# Tuning a nanobody against a CRM domain-containing protein

A glutamate on one of the target's helices lies within reach of both CDR1 and CDR2 of the starting nanobody. The target is a CRM domain-containing protein, possibly just one domain of it, and the site spans that acidic helix, nearby strands and the N-terminus. All structures and binding effects described here were computed, not measured.

Target sequence: MSIVLTSAQNRFLRGQAHDLKALLQTGGKGVTPAFVAELEDVLERHELIKVKVAAEDRETRDALIAEIIEHTGCALVQRIGHVAILYRPSKEKRQIVLPRG

Starting nanobody: QVQLVESGGGSVQPGGSLRLSCVVSGYTSSVKYMGWFRQVPGKGLEWVSGISIVGGRTYYADSVKGRFTISQDNAKNTVYLQMNSLKPEDTAMYYCAALRFNEDENVFKRYWGKGTQVTVSS

Predicted starting complex, target first:
């Protein structure tokens, strides 16, 4: 099950992500088991990341984002063009403190 | 609103087959991923299989690979789960789920069907 963010939490994370650079990009084969494994590791280390979603059109982009969410349980904070901003709290070392509201 | 209606459950003997259907209605244009989950009484919800609506990429839990096949008929807004070589361990309530992108809120939302019972016993 994926994380559900409140509007306030989403806005806070968008602000935190503003200056981040994309750490990962989907390849030609999309959301593969290898990509998911790498994404899991990066999400655990950083909690809030940008991922480039390589797709020819908006429908394919959104389908790939849905696959990411389904297989990692992360939240989509924001979608800007072909960049997805993703959040999942670390199990081992929480870094980001979300607002309550 | 998105509504999901499962059908095709029932009772079969071990080794038998069943085909589950999930008809999606309502605001279907932004549904991006469809999946099947199951719940055994006294246990948590287990992901079984999924299909990406665009491009048709399919995914399976290790416990069902080679035995179950997920497919779609987009003209009918329907997703199927063909279940072959059924085992007593497959006995569960099977739920269809949809992951839909909500443009106004810029989030994915998940919708659930009411479930269909599958029972595998001698």
């Amino acid at each position: 099950m994926s994380i559900v963010l409140t509007s306030a939490q989403n806005r806070f994370l968008r602000g935190q992500a503003h200056d981040l650079k994309a750490l990962l990009q989907t390849g030609g084969k999309g959301v593969t088991p290898a990509f998911v494994a790498e994404l899991e590791d990066v999400l655990e280390r950083h909690e809030l990341i940008k991922v480039k979603v390589a797709a020819e059109d908006r429908e394919t982009r959104d389908a790939l984002i849905a696959e990411i969410i389904e297989h990692t349980g992360c939240a989509l904070v924001q979608r800007i063009g072909h960049v997805a901003i993703l959040y999942r709290p670390s199990k081992e070392k929480r870094q980001i403190v979300l607002p309550r509201g | 609103q998105v509504q999901l209606v499962e059908s095709g459950g029932g009772s079969v003997q071990p080794g038998g087959s069943l085909r589950l259907s999930c008809v999606v209605s309502g605001y279907t244009s932004s549904v991006k991923y469809m999946g099947w989950f199951r719940q055994v009484p006294g246990k948590g919800l287990e992901w079984v299989s999924g299909i990406s609506i665009v491009g048709g990429r399919t995914y399976y839990a290790d416990s069902v690979k080679g035995r179950f096949t997920i497919s779609q008929d987009n003209a009918k807004n329907t997703v199927y789960l063909q279940m072959n070589s059924l085992k007593p361990e497959d006995t569960a309530m099977y739920y269809c789920a949809a992951l839909r992108f909500n443009e106004d809120e810029n989030v994915f939302k998940r919708y659930w069907g009411k479930g269909t019972q599958v029972t595998v016993s001698s």

Residues are numbered sequentially along each chain, without an antibody numbering scheme. The glutamate is the target's Glu67, which initially met the nanobody's Tyr33, Ser52, Arg57 and Tyr59. Every replacement was made in the nanobody, on the working design, meaning the best one so far.

## 1. G55F

G55F, in CDR2, was predicted to boost binding. Glycine had made no steady contact, whereas the phenylalanine ring lay against the target's Thr60, Ala63, Leu64 and Glu67, probably covering nonpolar helix surface that had gone unused. Elsewhere, the nanobody's Glu103 gained a salt bridge to target Arg58, while its Tyr59 lost some contact. This mutant became the working design.

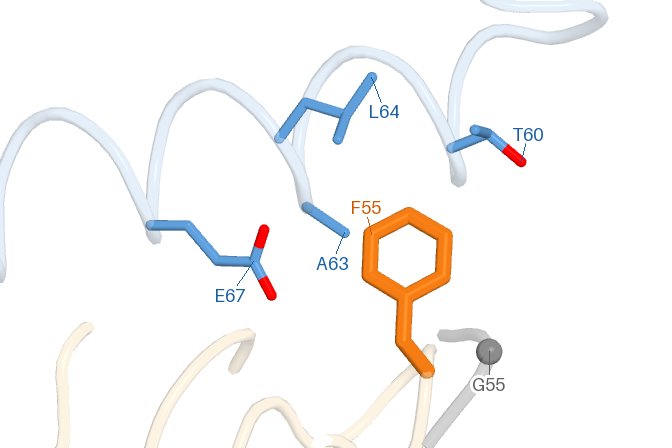
G55F beside target Thr60, Ala63, Leu64 and Glu67, with the old side chain gray, the new one orange and target residues blue. The close-ups each come from a single predicted structure, whose polar contacts are dashed; only those that persist from model to model count as bonds in the text.

## 2. F108L

Making F108L in CDR3 sharply diminished predicted binding. Phe108 had rested on the target's Asp62, Ile65, Ala66, Ile69 and Leu76, a largely hydrophobic patch between helix and strand. The mutant could not be placed reliably, so its contacts are unknown, but leucine may be too small to fill that space. Phe108 stayed.

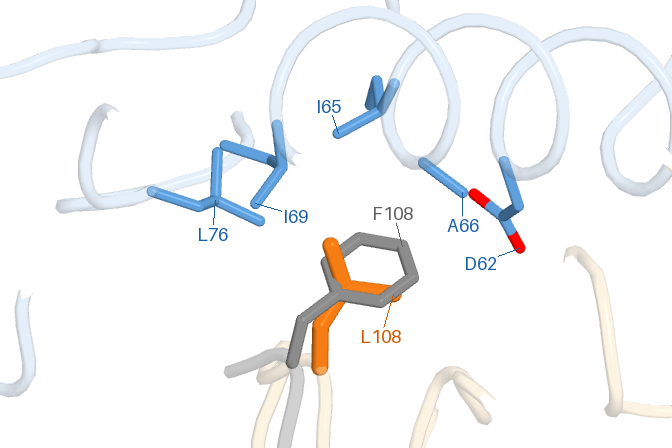
F108L with target Asp62, Ile65, Ala66, Ile69 and Leu76.

## 3. N106W

The CDR3 replacement N106W was predicted to diminish binding. Asparagine had only grazed the target's Arg14, Leu76, Gln78 and Arg79. Tryptophan settled against Arg79, while the nanobody's Phe101 left that arginine for target Asp62. The bulky ring may have displaced a neighbor without adding much itself, and it was dropped.

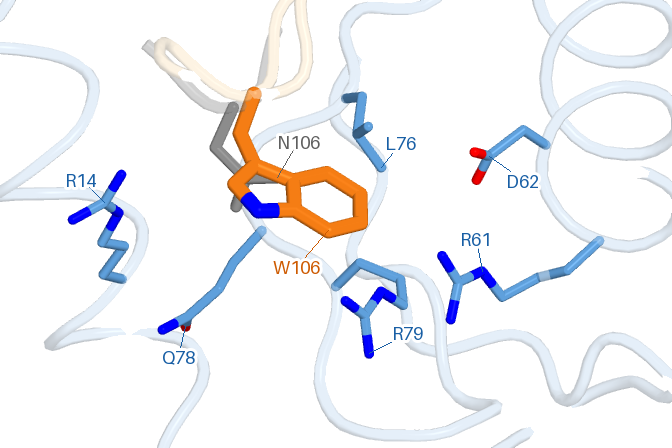
N106W with target Arg14, Arg61, Asp62, Leu76, Gln78 and Arg79.

## 4. E103S

With E103S, in CDR3, predicted binding diminished. Glu103 had formed salt bridges with the target's Arg58 and Arg79, despite lying near the like-charged Asp62. Serine held no lasting contact, and the nanobody's Phe101 also lost Arg79. The attraction to the arginines apparently outweighed the repulsion, and glutamate was retained.

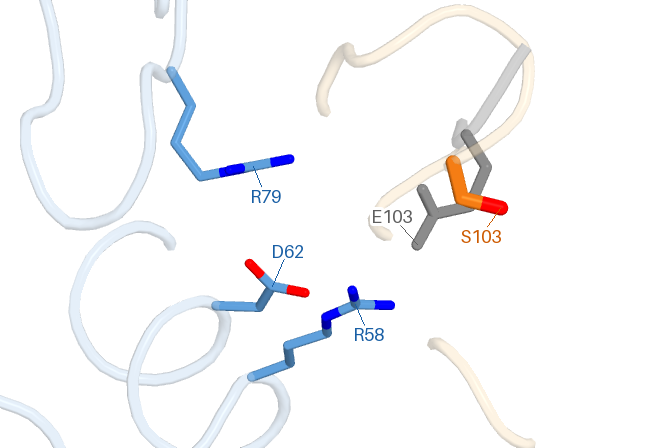
E103S with target Arg58, Asp62 and Arg79.

## 5. R57N

R57N, in CDR2, was expected to diminish binding. Arginine had formed a salt bridge with target Glu67, but the short, neutral asparagine only brushed Lys29, Gly30 and Glu67. The nanobody's Phe101 and Glu103 also lost hold of target Arg79, so the cost may not have been purely local. Arg57 remained.

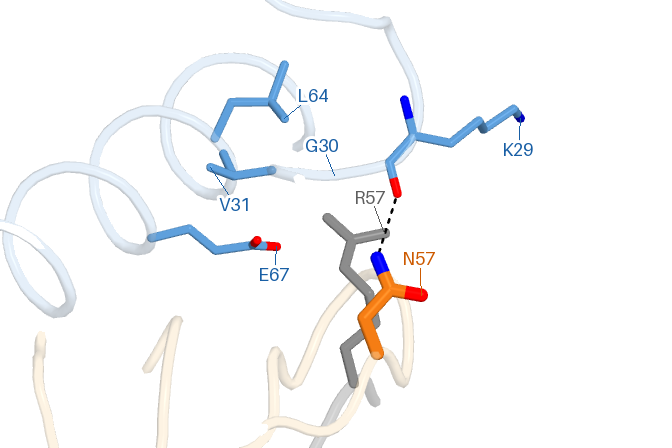
R57N with target Lys29, Gly30, Val31, Leu64 and Glu67.

## 6. S52N

Predicted binding was about the same after S52N in CDR2. Serine had hydrogen-bonded to target Glu67, whereas asparagine still touched that residue but bonded to the backbone of Ala63. One polar contact seems to have substituted for another, although the nanobody's Trp47 lost target His71. The working design kept serine.

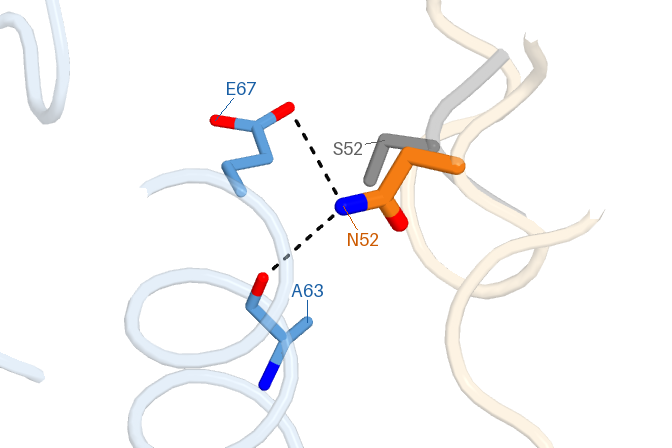
S52N with target Ala63 and Glu67.

## 7. F101Q

F101Q, in CDR3, left predicted binding essentially unchanged. Phenylalanine had leaned on target Arg79, and glutamine lay against Asp62 instead. The nanobody's Glu103 lost its salt bridge to Arg79 but also escaped Asp62, changes that may have offset each other. The ring appeared dispensable, but the replacement was not adopted.

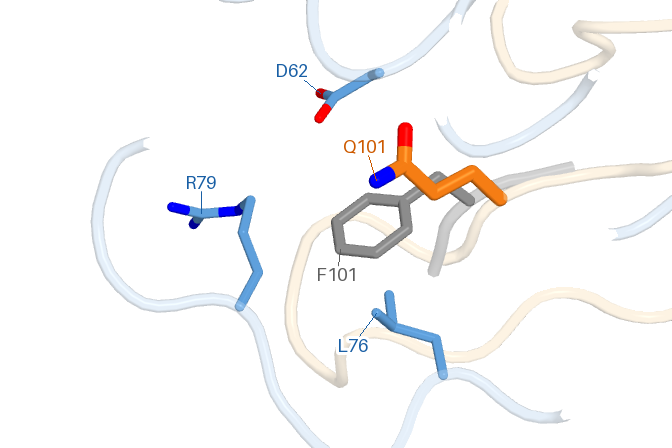
F101Q with target Asp62, Leu76 and Arg79.

## 8. Y33N

The CDR1 replacement Y33N made little difference to predicted binding. Tyrosine had touched the target's Glu67 and Glu70 and hydrogen-bonded to His71, while asparagine met only Ala66. The nanobody also lost Trp47's contact with His71 and Ser52's hydrogen bond to Glu67. The contacts do not explain why these losses were tolerated. Tyr33 stayed.

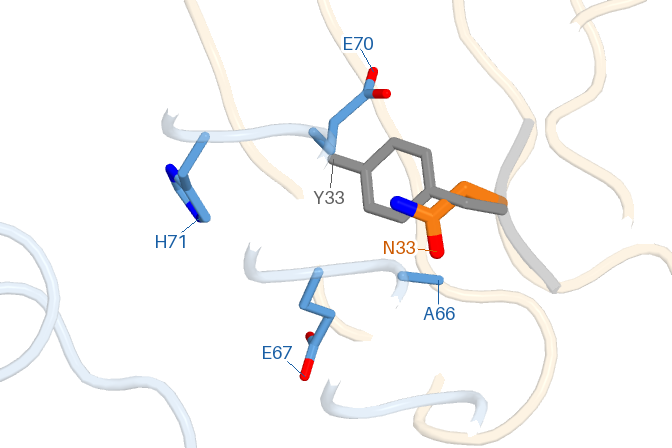
Y33N with target Ala66, Glu67, Glu70 and His71.

## 9. R57Q

R57Q, in CDR2, diminished modelled binding. Glutamine reaches farther than asparagine, yet it found no stable partner in place of the salt bridge to target Glu67. Both neutral amides fell short, and this time nothing else shifted, which suggests that arginine's charge and reach mattered. Arg57 was kept.

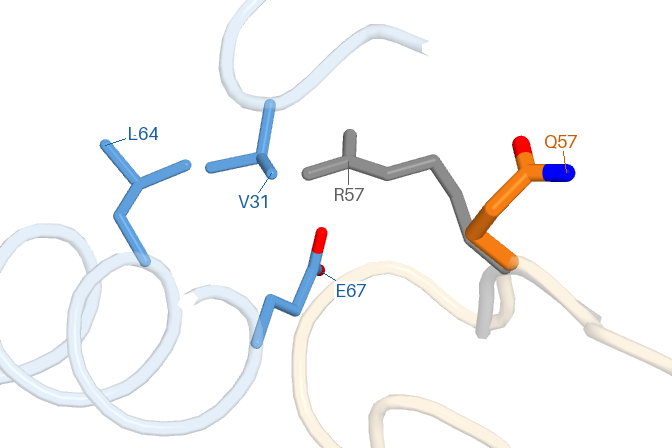
R57Q with target Val31, Leu64 and Glu67.

## 10. K32Y

In CDR1, K32Y was predicted to boost binding. Lysine had lain along the target's Asp62 and Ala66, and its initial salt bridge to Glu59 was already absent. Tyrosine kept those contacts and added Ala63, although the nanobody's Trp47 lost target His71. A flat ring probably covered the small alanines better than a flexible chain. Tyr32 joined Phe55 in the working design.

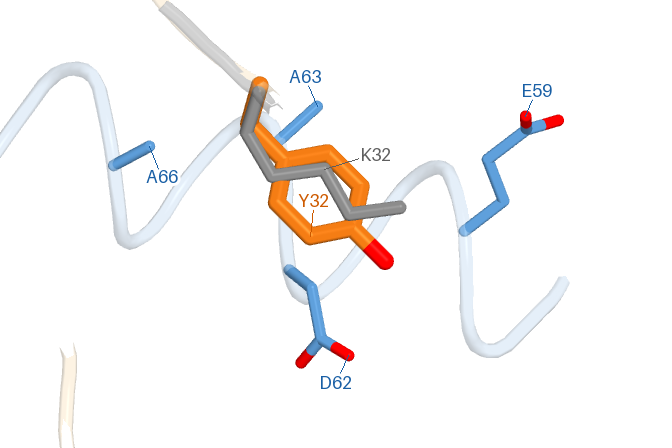
K32Y with target Glu59, Asp62, Ala63 and Ala66.

## 11. N106G

A boost in predicted binding followed N106G in CDR3. Asparagine had been only loosely near target Arg79, and glycine was similarly marginal beside Arg14 and Leu76. Elsewhere, the nanobody's Phe101 gained target Leu76, Phe108 gained Asp62, and Tyr32 traded its Ala66 contact for a hydrogen bond to Asp62. Given the opposite result with tryptophan, a small, flexible residue may let the loop seat better. Gly106 was carried forward.

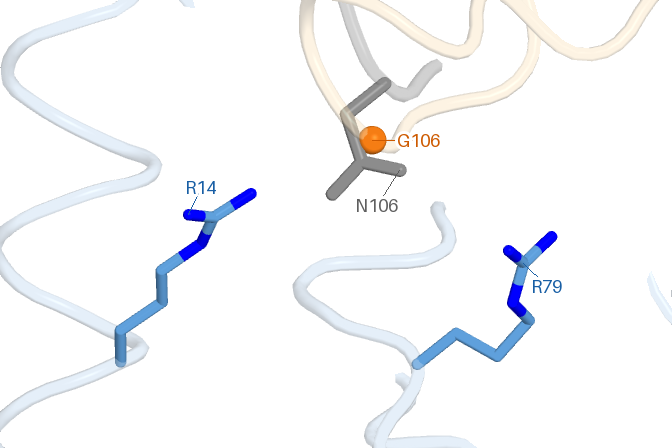
N106G with target Arg14 and Arg79.

## 12. F55Y

F55Y, in CDR2, was predicted to diminish binding greatly. Like phenylalanine, tyrosine covered the target's Thr60, Ala63 and Leu64, but it no longer touched Glu67. Its hydroxyl may have been poorly accommodated on this surface, although so small a contact change hardly explains the size of the loss. Phe55 remained.

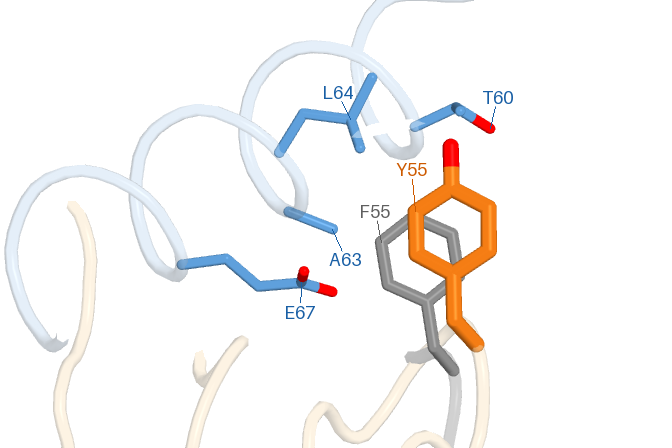
F55Y with target Thr60, Ala63, Leu64 and Glu67.

## 13. Y59R

Y59R, in CDR2, boosted predicted binding. Tyrosine had hydrogen-bonded to target Glu67 and rested against His71. Arginine kept only the His71 contact, and the nanobody's Tyr32 lost its hydrogen bond to target Asp62. The contacts therefore do not account for the gain, though added positive charge near the acidic helix is a plausible cause. Arg59 entered the working design.

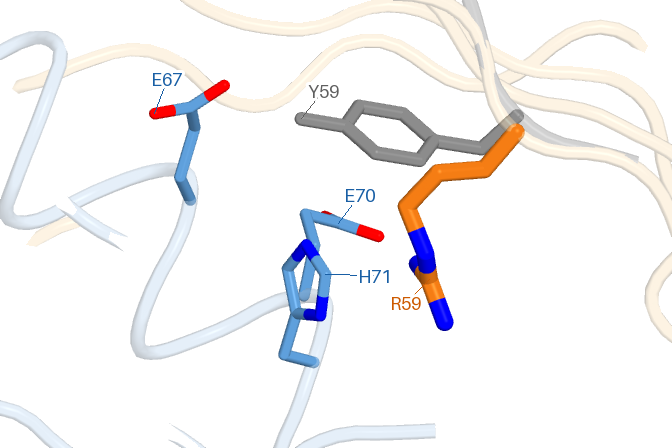
Y59R with target Glu67, Glu70 and His71.

## 14. Y32F

After Y32F in CDR1, predicted binding held roughly level. Both rings touched the target's Glu59, Asp62 and Ala63, and the nanobody's Glu103 was no longer close to Asp62. This suggests that the ring, more than the hydroxyl, supplied the earlier gain at position 32. Tyrosine was retained.

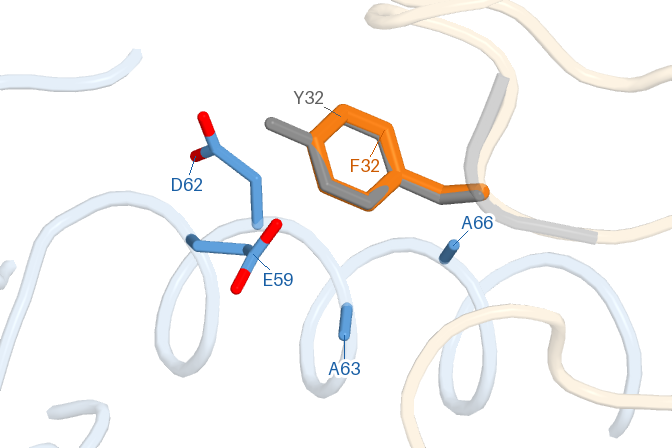
Y32F with target Glu59, Asp62, Ala63 and Ala66.

## 15. L99K

The CDR3 replacement L99K diminished predicted binding severely. Leucine had nestled against the target's Ala66, Ile69 and Glu70, and the mutant yielded no trustworthy binding arrangement. Despite the nearby glutamate, lysine probably forced a charge into the hydrophobic patch shared with the nanobody's Phe108. Leu99 stayed.

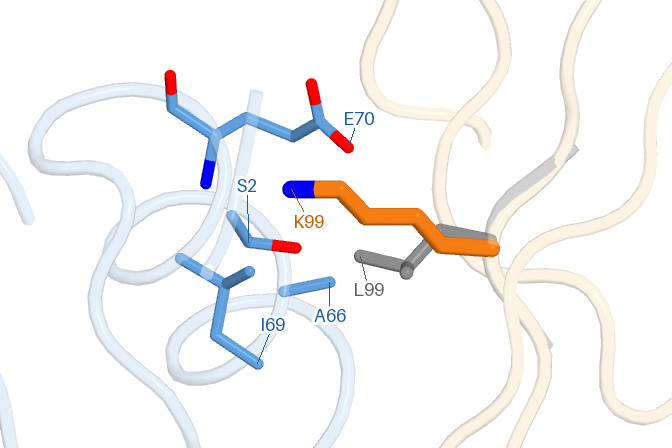
L99K laid onto the earlier design's pose, with target Ser2, Ala66, Ile69 and Glu70.

## 16. V54R

V54R, in CDR2, had no clear effect on predicted binding. Arginine preserved valine's contacts with the target's Glu59 and Ala63, touched and hydrogen-bonded to Thr60, and formed a salt bridge with Asp57. The cost of desolvating and ordering a long side chain may have cancelled these additions. The working design kept valine.

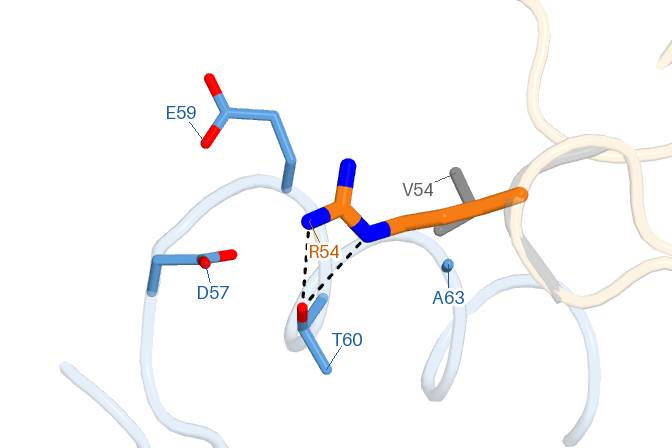
V54R with target Asp57, Glu59, Thr60 and Ala63.

## 17. R110Y

With R110Y in CDR3, binding was predicted to diminish. Arginine had hydrogen-bonded to target Ser2 and formed a salt bridge with Glu70, whereas tyrosine simply lay against Met1 and Ser2. The nanobody's Arg59 took up a salt bridge to Glu70 and Tyr32 regained Ala66, but its Tyr33, Leu99 and Phe101 lost contact with target Glu67, Glu70 and Leu76, respectively. The new bridge apparently could not offset these losses, and Arg110 was kept.

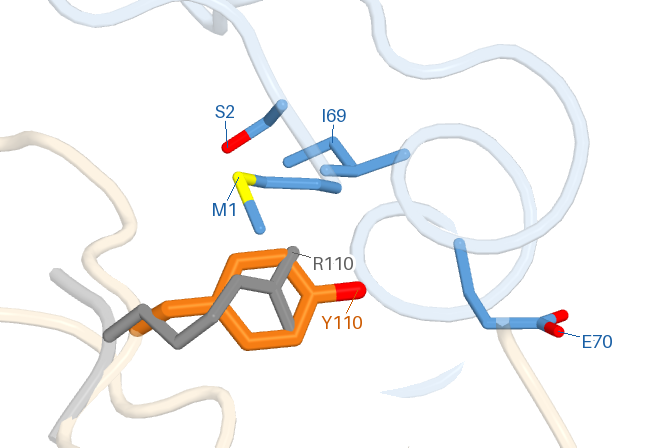
R110Y with target Met1, Ser2, Ile69 and Glu70.

## The final design

The best design combined G55F, K32Y, N106G and Y59R. It was predicted to bind far better than the starting nanobody, and its interface was modelled with confidence.

Final nanobody: QVQLVESGGGSVQPGGSLRLSCVVSGYTSSVYYMGWFRQVPGKGLEWVSGISIVFGRTRYADSVKGRFTISQDNAKNTVYLQMNSLKPEDTAMYYCAALRFNEDEGVFKRYWGKGTQVTVSS

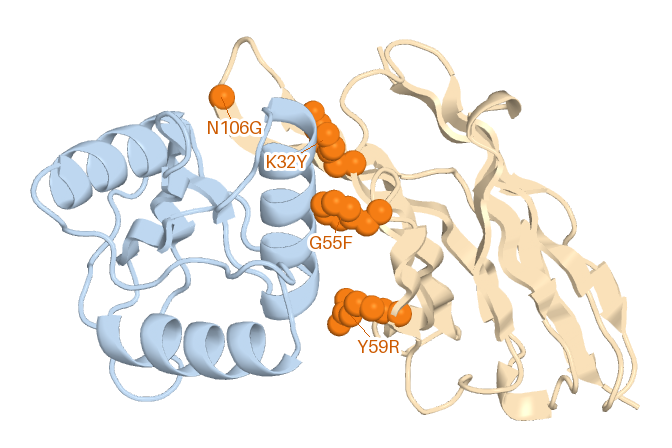
The final complex, with the target pale blue, the nanobody pale orange and side chains that differ from the start as orange spheres.

## What this target wants

The predictions favor nonpolar coverage along the target's helix. The nanobody's Phe108 and Leu99 covered the patch around target Ala66 and Ile69, with Phe108 extending to Ile65 and Leu76. Phe55 covered Thr60, Ala63 and Leu64, and either tyrosine or phenylalanine at position 32 suited the surface near Asp62 and Ala63.

Around these contacts, the predictions favor complementary charges: nanobody Arg57 against target Glu67, Arg110 against Glu70, and Glu103 against Arg79. They also favor arginine at nanobody position 59, beside target His71, and glycine at 106. Nanobody positions 33, 52, 54 and 101 each tolerated the replacement tried, without benefit.

On this computed evidence, the nanobody changes most worth avoiding are shrinking Phe108, putting a charge at 99 and adding a hydroxyl to Phe55. Bulk at 106 and neutral replacements at 57, 103 or 110 were also disfavored.